Student: The target is a bacterial Uma2 family endonuclease: MDLLIDTLYASWSGPTAHRPFMAMANVALYFALRQQPLVPDVLISLDVEPPADVWKKENRSYFIWEYGKPPDVVVEIVSNRKGQELGYKLNQYARLGIAYYIVYDPTRLLSNKTLHVYTWKDARYQESKKTWLPAVELGVTLWTGAYRGMEATWLRWQDEAGHLLLTGQERAAVAEGRAEVAEERAEVAEEQAALERERAERLAAQLRALGVEPE

The starting minibinder is: MRRFFLDIPDLTPEEKAEMDRRLREAYAEVGSPSSSEFTGLGSGEPIEFPDDETFREFLKRMKEAWQAIKRSR

Predicted structure:
Amino acid sequence: MDLLIDTLYASWSGPTAHRPFMAMANVALYFALRQQPLVPDVLISLDVEPPADVWKKENRSYFIWEYGKPPDVVVEIVSNRKGQELGYKLNQYARLGIAYYIVYDPTRLLSNKTLHVYTWKDARYQESKKTWLPAVELGVTLWTGAYRGMEATWLRWQDEAGHLLLTGQERAAVAEGRAEVAEERAEVAEEQAALERERAERLAAQLRALGVEPE
Amino acid sequence: MRRFFLDIPDLTPEEKAEMDRRLREAYAEVGSPSSSEFTGLGSGEPIEFPDDETFREFLKRMKEAWQAIKRSR
């Protein structure tokens, strides 16, 4: 969950023309009074402004009447067989008109697949074989690696070219590596310039010995 | 056809009456003439919409109505 939020805020400016977005983890999504709220592992909502006072408890919930729209993406990560991510929850998210519903089931507790991508159309979800979400300009992929000291296969965001959206730490490491390469290239260029200067000086001396003035 | 159940908790009777008024007006402006009438927040009756565009416009109007209620608190 934290990886999915951290990479968005570190490496994503929202879709087309830097539209504002809000991404939240484990917050209650309120839409009907007489039912318990849904608590998605991650939600993303476009074209909304984050609350001015993020420390207020009421700002740690997604009230559909506060924002005037449902979230655009919901992600559920399956941890047991009782969550009903492919049953009750799928039906309730569809009633809200959430454009993309993603279910990551790493141990296949609910089906024979680890990843389900649902696209909302005409009040229903249809499962898609594509992992690119055009309306939000994000893709999802699986990545095996270490995050906060834990080796696992994680669900991660990717851009249209298939590059992972990076954490701040990953971005810093890439930037440091590029700086090191640039320093090495500058050193090589200085050495080559010095060698070429020495060669030119030797050629000039040879030409003077033959009675030719260099230009 | 979209069906949506709506209630907003912790409204005073005055706030609910004003919110119902605003939502009824919004529903009339976005809804089809053949649609059900808006019967009020917490009535237990679903709000029906002919398509997704109408539903999303109503939600936008709902936000505006709610902002107006909050400003008067």

Tutor: All structures and binding outcomes here are computed, and none is measured in an assay.

Student: What do the binder loop replacements Arg2→Val and Phe4→Tyr do? Arg2 hydrogen-bonds to the target's Arg95 backbone and rests on its Trp120, while Phe4 grazes its Phe31 and Leu96.

Tutor: Predicted binding is much weaker, with no reliable pose. Tyrosine's hydroxyl may suit those greasy neighbours poorly, but either replacement could be responsible. The starting design remains our template, the best so far.

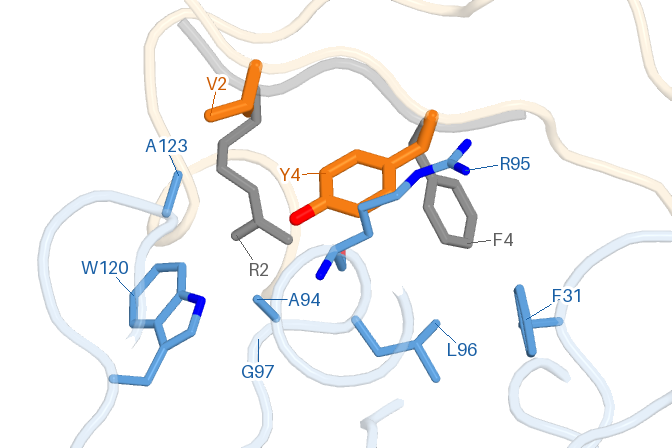
Arg2→Val and Phe4→Tyr overlaid on the template pose near target Phe31, Arg95 and Trp120, with old side chains gray, new ones orange and target residues blue. In every panel, a dashed line is a polar contact in that particular model; the description keeps to bonds found in a majority of the models.

Student: And Leu59→Arg with Lys60→Leu, in the binder's second helix? Leu59 lies against target Ile64 and Gly68; Lys60 brushes Gly68.

Tutor: This mutant comes out far behind in the prediction and cannot be placed confidently. Putting a charge on a nonpolar contact is a plausible cause.

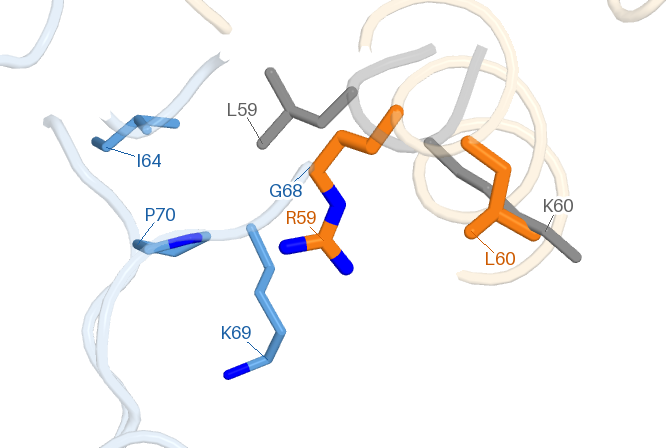
Leu59→Arg and Lys60→Leu beside target Ile64 and Gly68.

Student: What about Arg56→Thr and Lys60→His? Arg56 hydrogen-bonds to the target's Gly97 backbone, and Lys60 skims its Gly68.

Tutor: Computed binding goes down. His60 still skims Gly68, but Thr56 makes no consistent contact, probably being too short to reach.

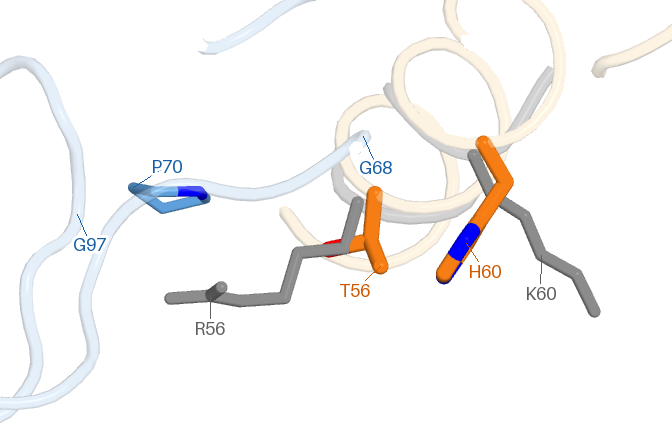
Arg56→Thr and Lys60→His near target Gly68 and Gly97.

Student: Suppose we take Ile8→Leu and Leu59→Met? Loop residue Ile8 leans on target Trp65, and Leu59 on Ile64 and Gly68.

Tutor: The modelled interface deteriorates sharply, leaving no trustworthy pose. Both replacements stay hydrophobic, so shape may matter at one or both sites.

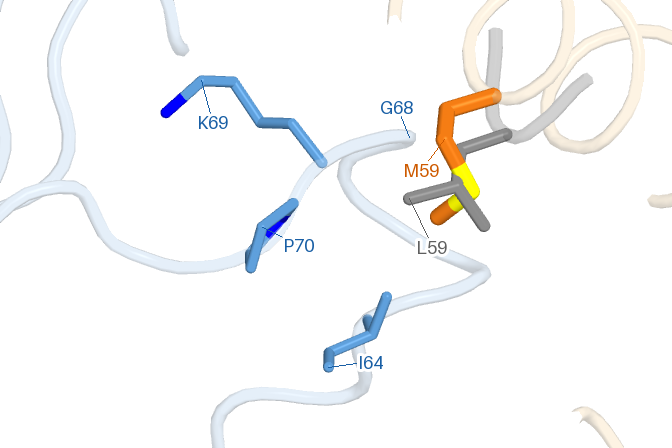
Leu59→Met beside target Ile64 and Gly68.

Student: How about Arg2→Ile, Ile8→Trp and Trp66→Tyr? Arg2 meets target Arg95 and Trp120. Ile8 and helical Trp66 both touch target Trp65, and Trp66 also contacts and hydrogen-bonds to target Glu66.

Tutor: It is expected to be a much weaker binder, with uncertain placement. Resizing two side chains around Trp65 could spoil their fit.

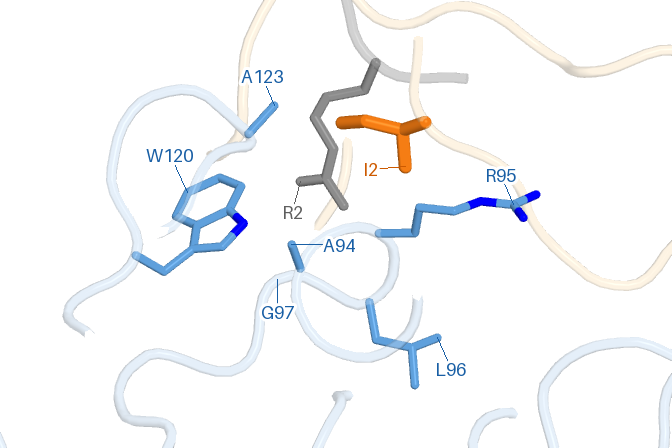
Arg2→Ile overlaid on the template pose near target Arg95 and Trp120.

Student: Then Arg2→Pro, Asp52→Phe and Lys63→Arg? Arg2 has those same partners. On the helix, Asp52 touches target Trp120, and Lys63 lies along target Tyr67 and Gly68.

Tutor: Predicted binding is stronger, and this becomes the template. Phe52 spreads across target Arg95, Gly97, Trp120 and Ala123. Arg63 keeps lysine's partners and adds Glu66, hydrogen-bonding to its backbone. Pro2 has no lasting contact, so Arg2's bond is dispensable here, while Phe4 settles against Arg95 and Leu96. An aromatic ring probably suits the Trp120 patch better than a carboxylate, though three replacements share the credit.

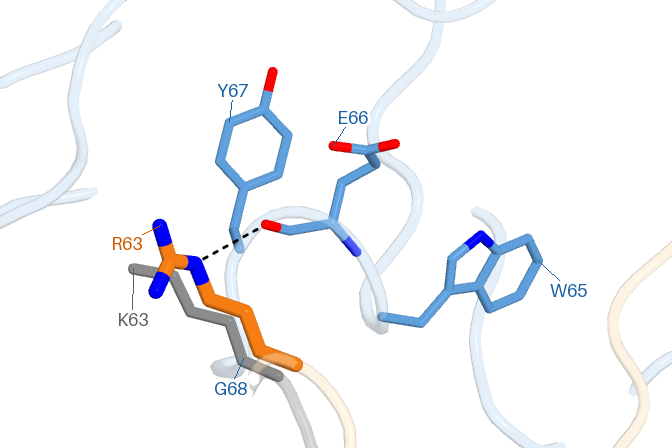
Lys63→Arg beside target Glu66, Tyr67 and Gly68.

Student: What follows from Phe5→Ala and Arg63→Lys? Loop residue Phe5 only grazes target Ala32, Leu33 and Arg34; Arg63 has those new contacts.

Tutor: The modelled interface improves, and both replacements enter the template. Ala5 forms a backbone-to-backbone hydrogen bond with target Leu33. Lys63 retains Tyr67 and Gly68 but gives up Glu66; Arg56 also loses its bond to Gly97, and binder Met62 its contact with Ile64. Perhaps a small side chain lets the loop approach closely enough to outweigh those losses.

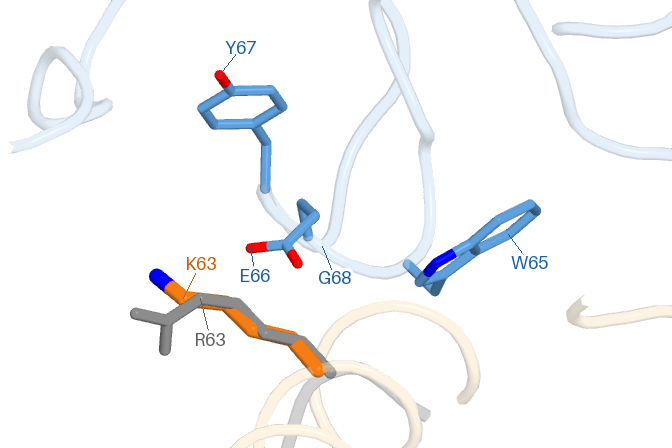
Arg63→Lys beside target Glu66, Tyr67 and Gly68.

Student: And Ala5→Leu with Phe52→Glu? Ala5 bonds to target Leu33, and Phe52 covers the Trp120 patch.

Tutor: Computed binding drops steeply. Leu5 lacks the backbone bond and Glu52 keeps only Trp120. Binder Arg3 loses a backbone hydrogen bond to target Arg95, and Phe4 leaves that residue too. New contacts elsewhere apparently cannot offset the lost bonds and aromatic coverage.

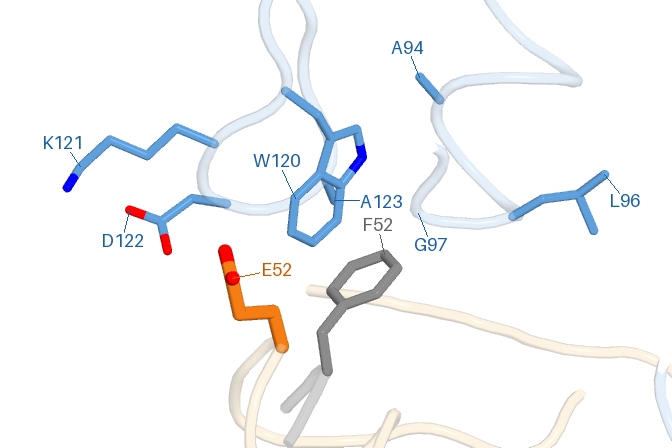
Phe52→Glu near target Gly97, Trp120 and Ala123.

Student: What of Leu59→Pro and Lys70→Pro? Leu59 now touches target Phe31, Ile64 and Gly68, while Lys70 forms a salt bridge with target Glu66.

Tutor: Predicted binding is far weaker, and no dependable pose emerges. Proline lacks the amide hydrogen that helices use, so the second helix probably suffers along with those contacts.

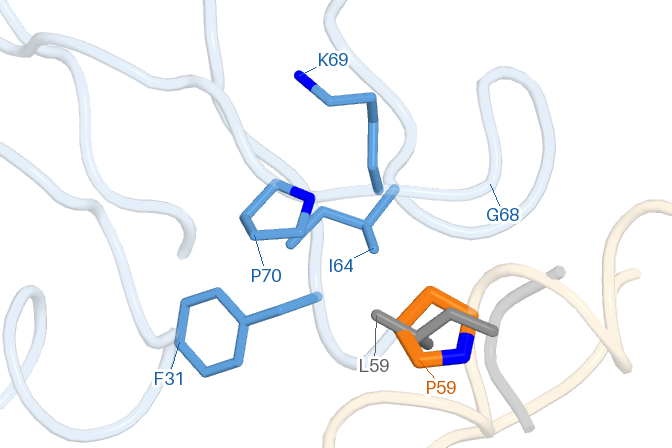
Leu59→Pro near target Phe31, Ile64 and Gly68.

Student: How do Phe52→Arg and Lys70→Arg fare? Phe52 sits on the target's Trp120 patch, and Lys70 pairs with its Glu66.

Tutor: They come out far behind in the prediction. Arg70 preserves the salt bridge, but Arg52 touches only target Ala99 and Trp120, and Arg3's bond disappears. Leu59 gains target Lys69, yet losing the ring likely matters more.

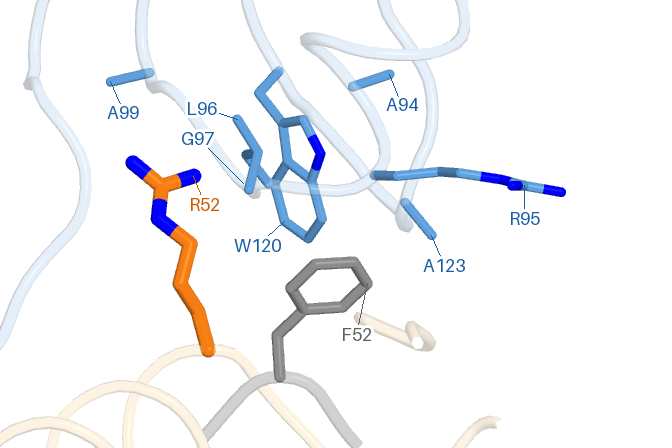
Phe52→Arg near target Ala99 and Trp120.

Student: And Ser43→Phe with Phe52→Thr? Ser43, in a loop, lightly brushes target Leu33; Phe52 spans Arg95, Gly97, Trp120 and Ala123.

Tutor: Computed binding falls heavily, with no credible pose. Threonine is probably too small to cover that patch, though a bulky Phe43 could also interfere.

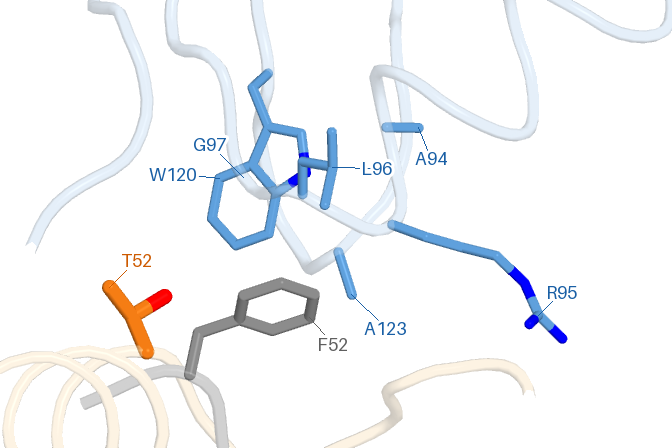
Phe52→Thr near target Arg95, Trp120 and Ala123.

Student: What about Arg3→Ser and Pro9→Val in the loop? Arg3 has its backbone bond to target Arg95, and Pro9 rests on target Trp65.

Tutor: This is expected to be a weaker binder. Ser3 keeps the bond, but Val9 hardly reaches Trp65, and Ala5's bond to Leu33 goes. Proline's rigid ring may both fit the tryptophan and steady the loop.

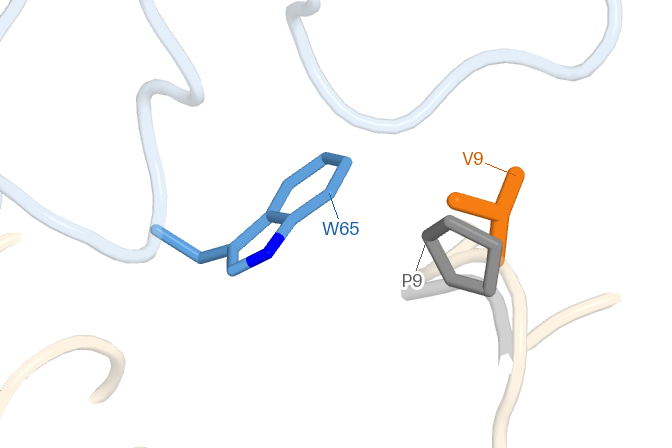
Pro9→Val beside target Trp65.

Student: Take Ala5→Leu, Ile8→Phe and Leu59→Met. Ala5 bonds to target Leu33, Ile8 touches Trp65, and Leu59 meets Phe31, Ile64 and Gly68.

Tutor: The modelled interface deteriorates badly, and the pose is unresolved. Larger or longer side chains may crowd these sites, though nothing singles one out.

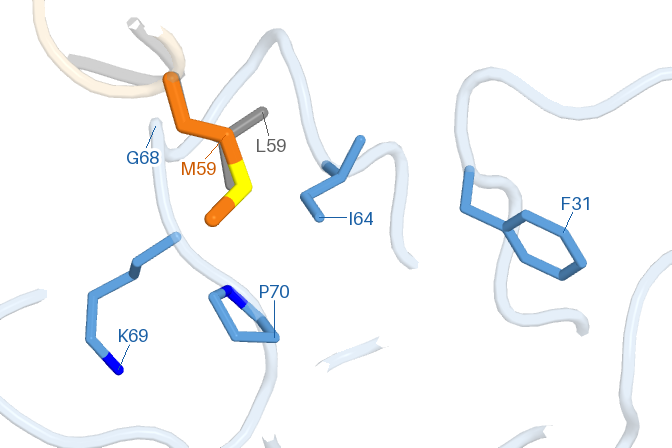
Leu59→Met near target Phe31, Ile64 and Gly68.

Student: And Phe4→Pro with Phe55→Glu? Phe4 contacts target Phe31, Arg95 and Leu96; Phe55, on the helix, also contacts Phe31.

Tutor: Predicted binding is much weaker, without a settled pose. Removing two rings around Phe31 and introducing a charge likely breaks up a hydrophobic cluster.

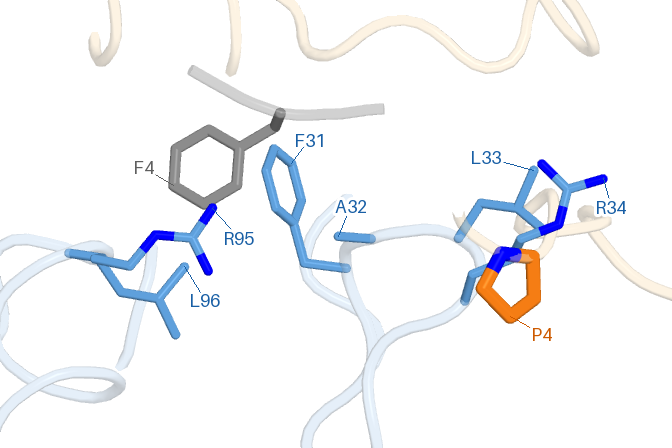
Phe4→Pro overlaid on the template pose near target Phe31, Arg95 and Leu96.

Student: What happens with Phe4→Leu, Pro9→Ser and Phe52→Tyr? They start against the target's Phe31 cluster, Trp65 and Trp120 patch, respectively.

Tutor: Computed binding goes down a long way. Tyr52 keeps phenylalanine's partners and adds a hydrogen bond to the Arg95 backbone. However, Leu4 only grazes Phe31 and Ile64, Ser9 and Ile8 lose Trp65, and the hydrogen bonds from Arg3 and Trp66 vanish. Despite fresh contacts from binder Ala5 and Leu6, the loop replacements look the likelier cause.

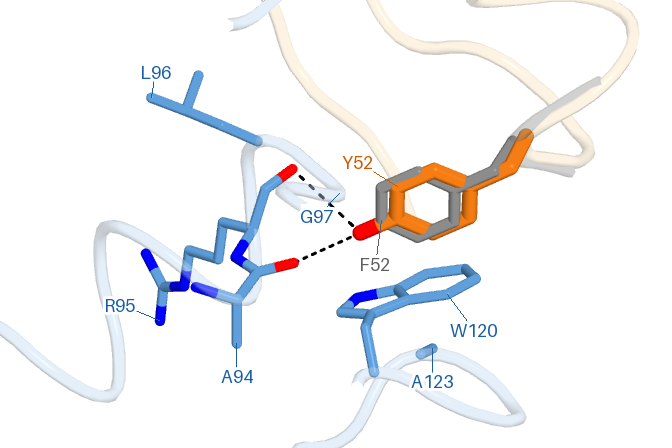
Phe52→Tyr near target Arg95, Gly97 and Trp120.

Student: How about Phe4→Tyr, Leu59→Asp and Trp66→Arg? Phe4 and Leu59 share target Phe31, and Trp66 engages target Trp65 and Glu66.

Tutor: The mutant comes out far behind in the prediction, its placement doubtful. All three make hydrophobic contacts more polar, which probably favors water over the target.

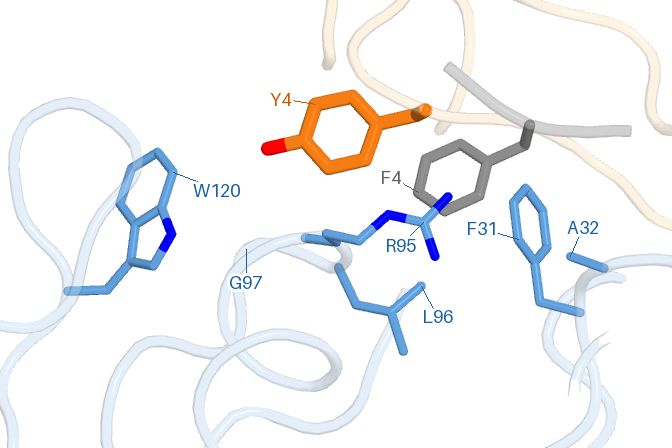
Phe4→Tyr overlaid on the template pose near target Phe31, Arg95 and Leu96.

Student: And Leu59→Met with Lys63→Val? Leu59 touches target Phe31, Ile64 and Gly68, and Lys63 runs along Tyr67 and Gly68.

Tutor: It is expected to be a far weaker binder, again lacking a reliable pose. Valine is short and ill suited to helices, and methionine may fit less snugly than leucine.

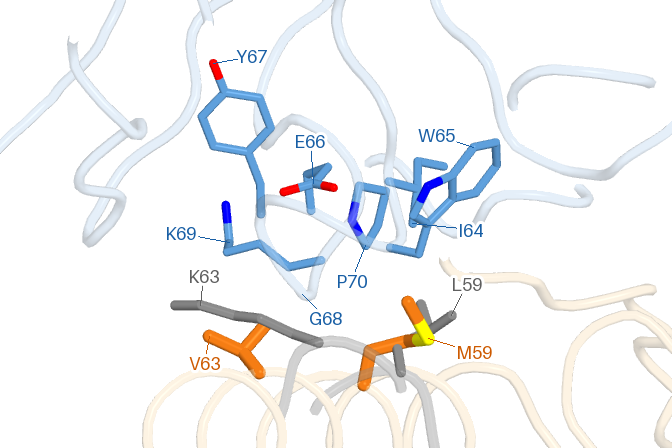
Leu59→Met and Lys63→Val near target Ile64, Tyr67 and Gly68.

Student: Which design is best overall?

Tutor: The template carrying Arg2→Pro, Phe5→Ala and Asp52→Phe, with Lys63 restored. Its modelled interface is confident, and predicted binding is much stronger than at the start: MPRFALDIPDLTPEEKAEMDRRLREAYAEVGSPSSSEFTGLGSGEPIEFPDFETFREFLKRMKEAWQAIKRSR

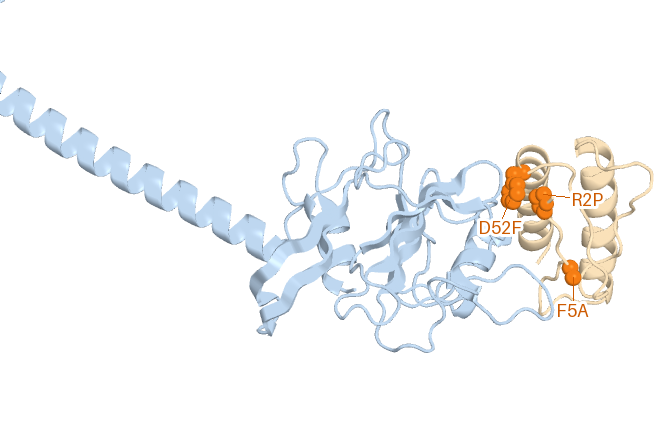
The final complex, with the target pale blue, the binder pale orange and side chains differing from the start as orange spheres.

Student: So what does this target want from a binder?

Tutor: The predictions favor hydrophobic coverage edged with hydrogen bonds. Binder position 52 suits an aromatic ring on target Trp120. Phe4, Leu6, Phe55 and Leu59 gather around target Phe31, while Ile8, Pro9, Met62 and Trp66 surround target Trp65. Backbone bonds at binder positions 3 and 5 hold the loop, apparently helped by a small residue at 5. A long side chain at 63 follows target Tyr67, and a positive one at 70 pairs with target Glu66.

The predictions disfavor charged or small residues at 52, bulk at 5, prolines in the second helix, and even conservative replacements at 4, 8, 9 and 59. Since every mutant combines replacements, these individual preferences remain inferences.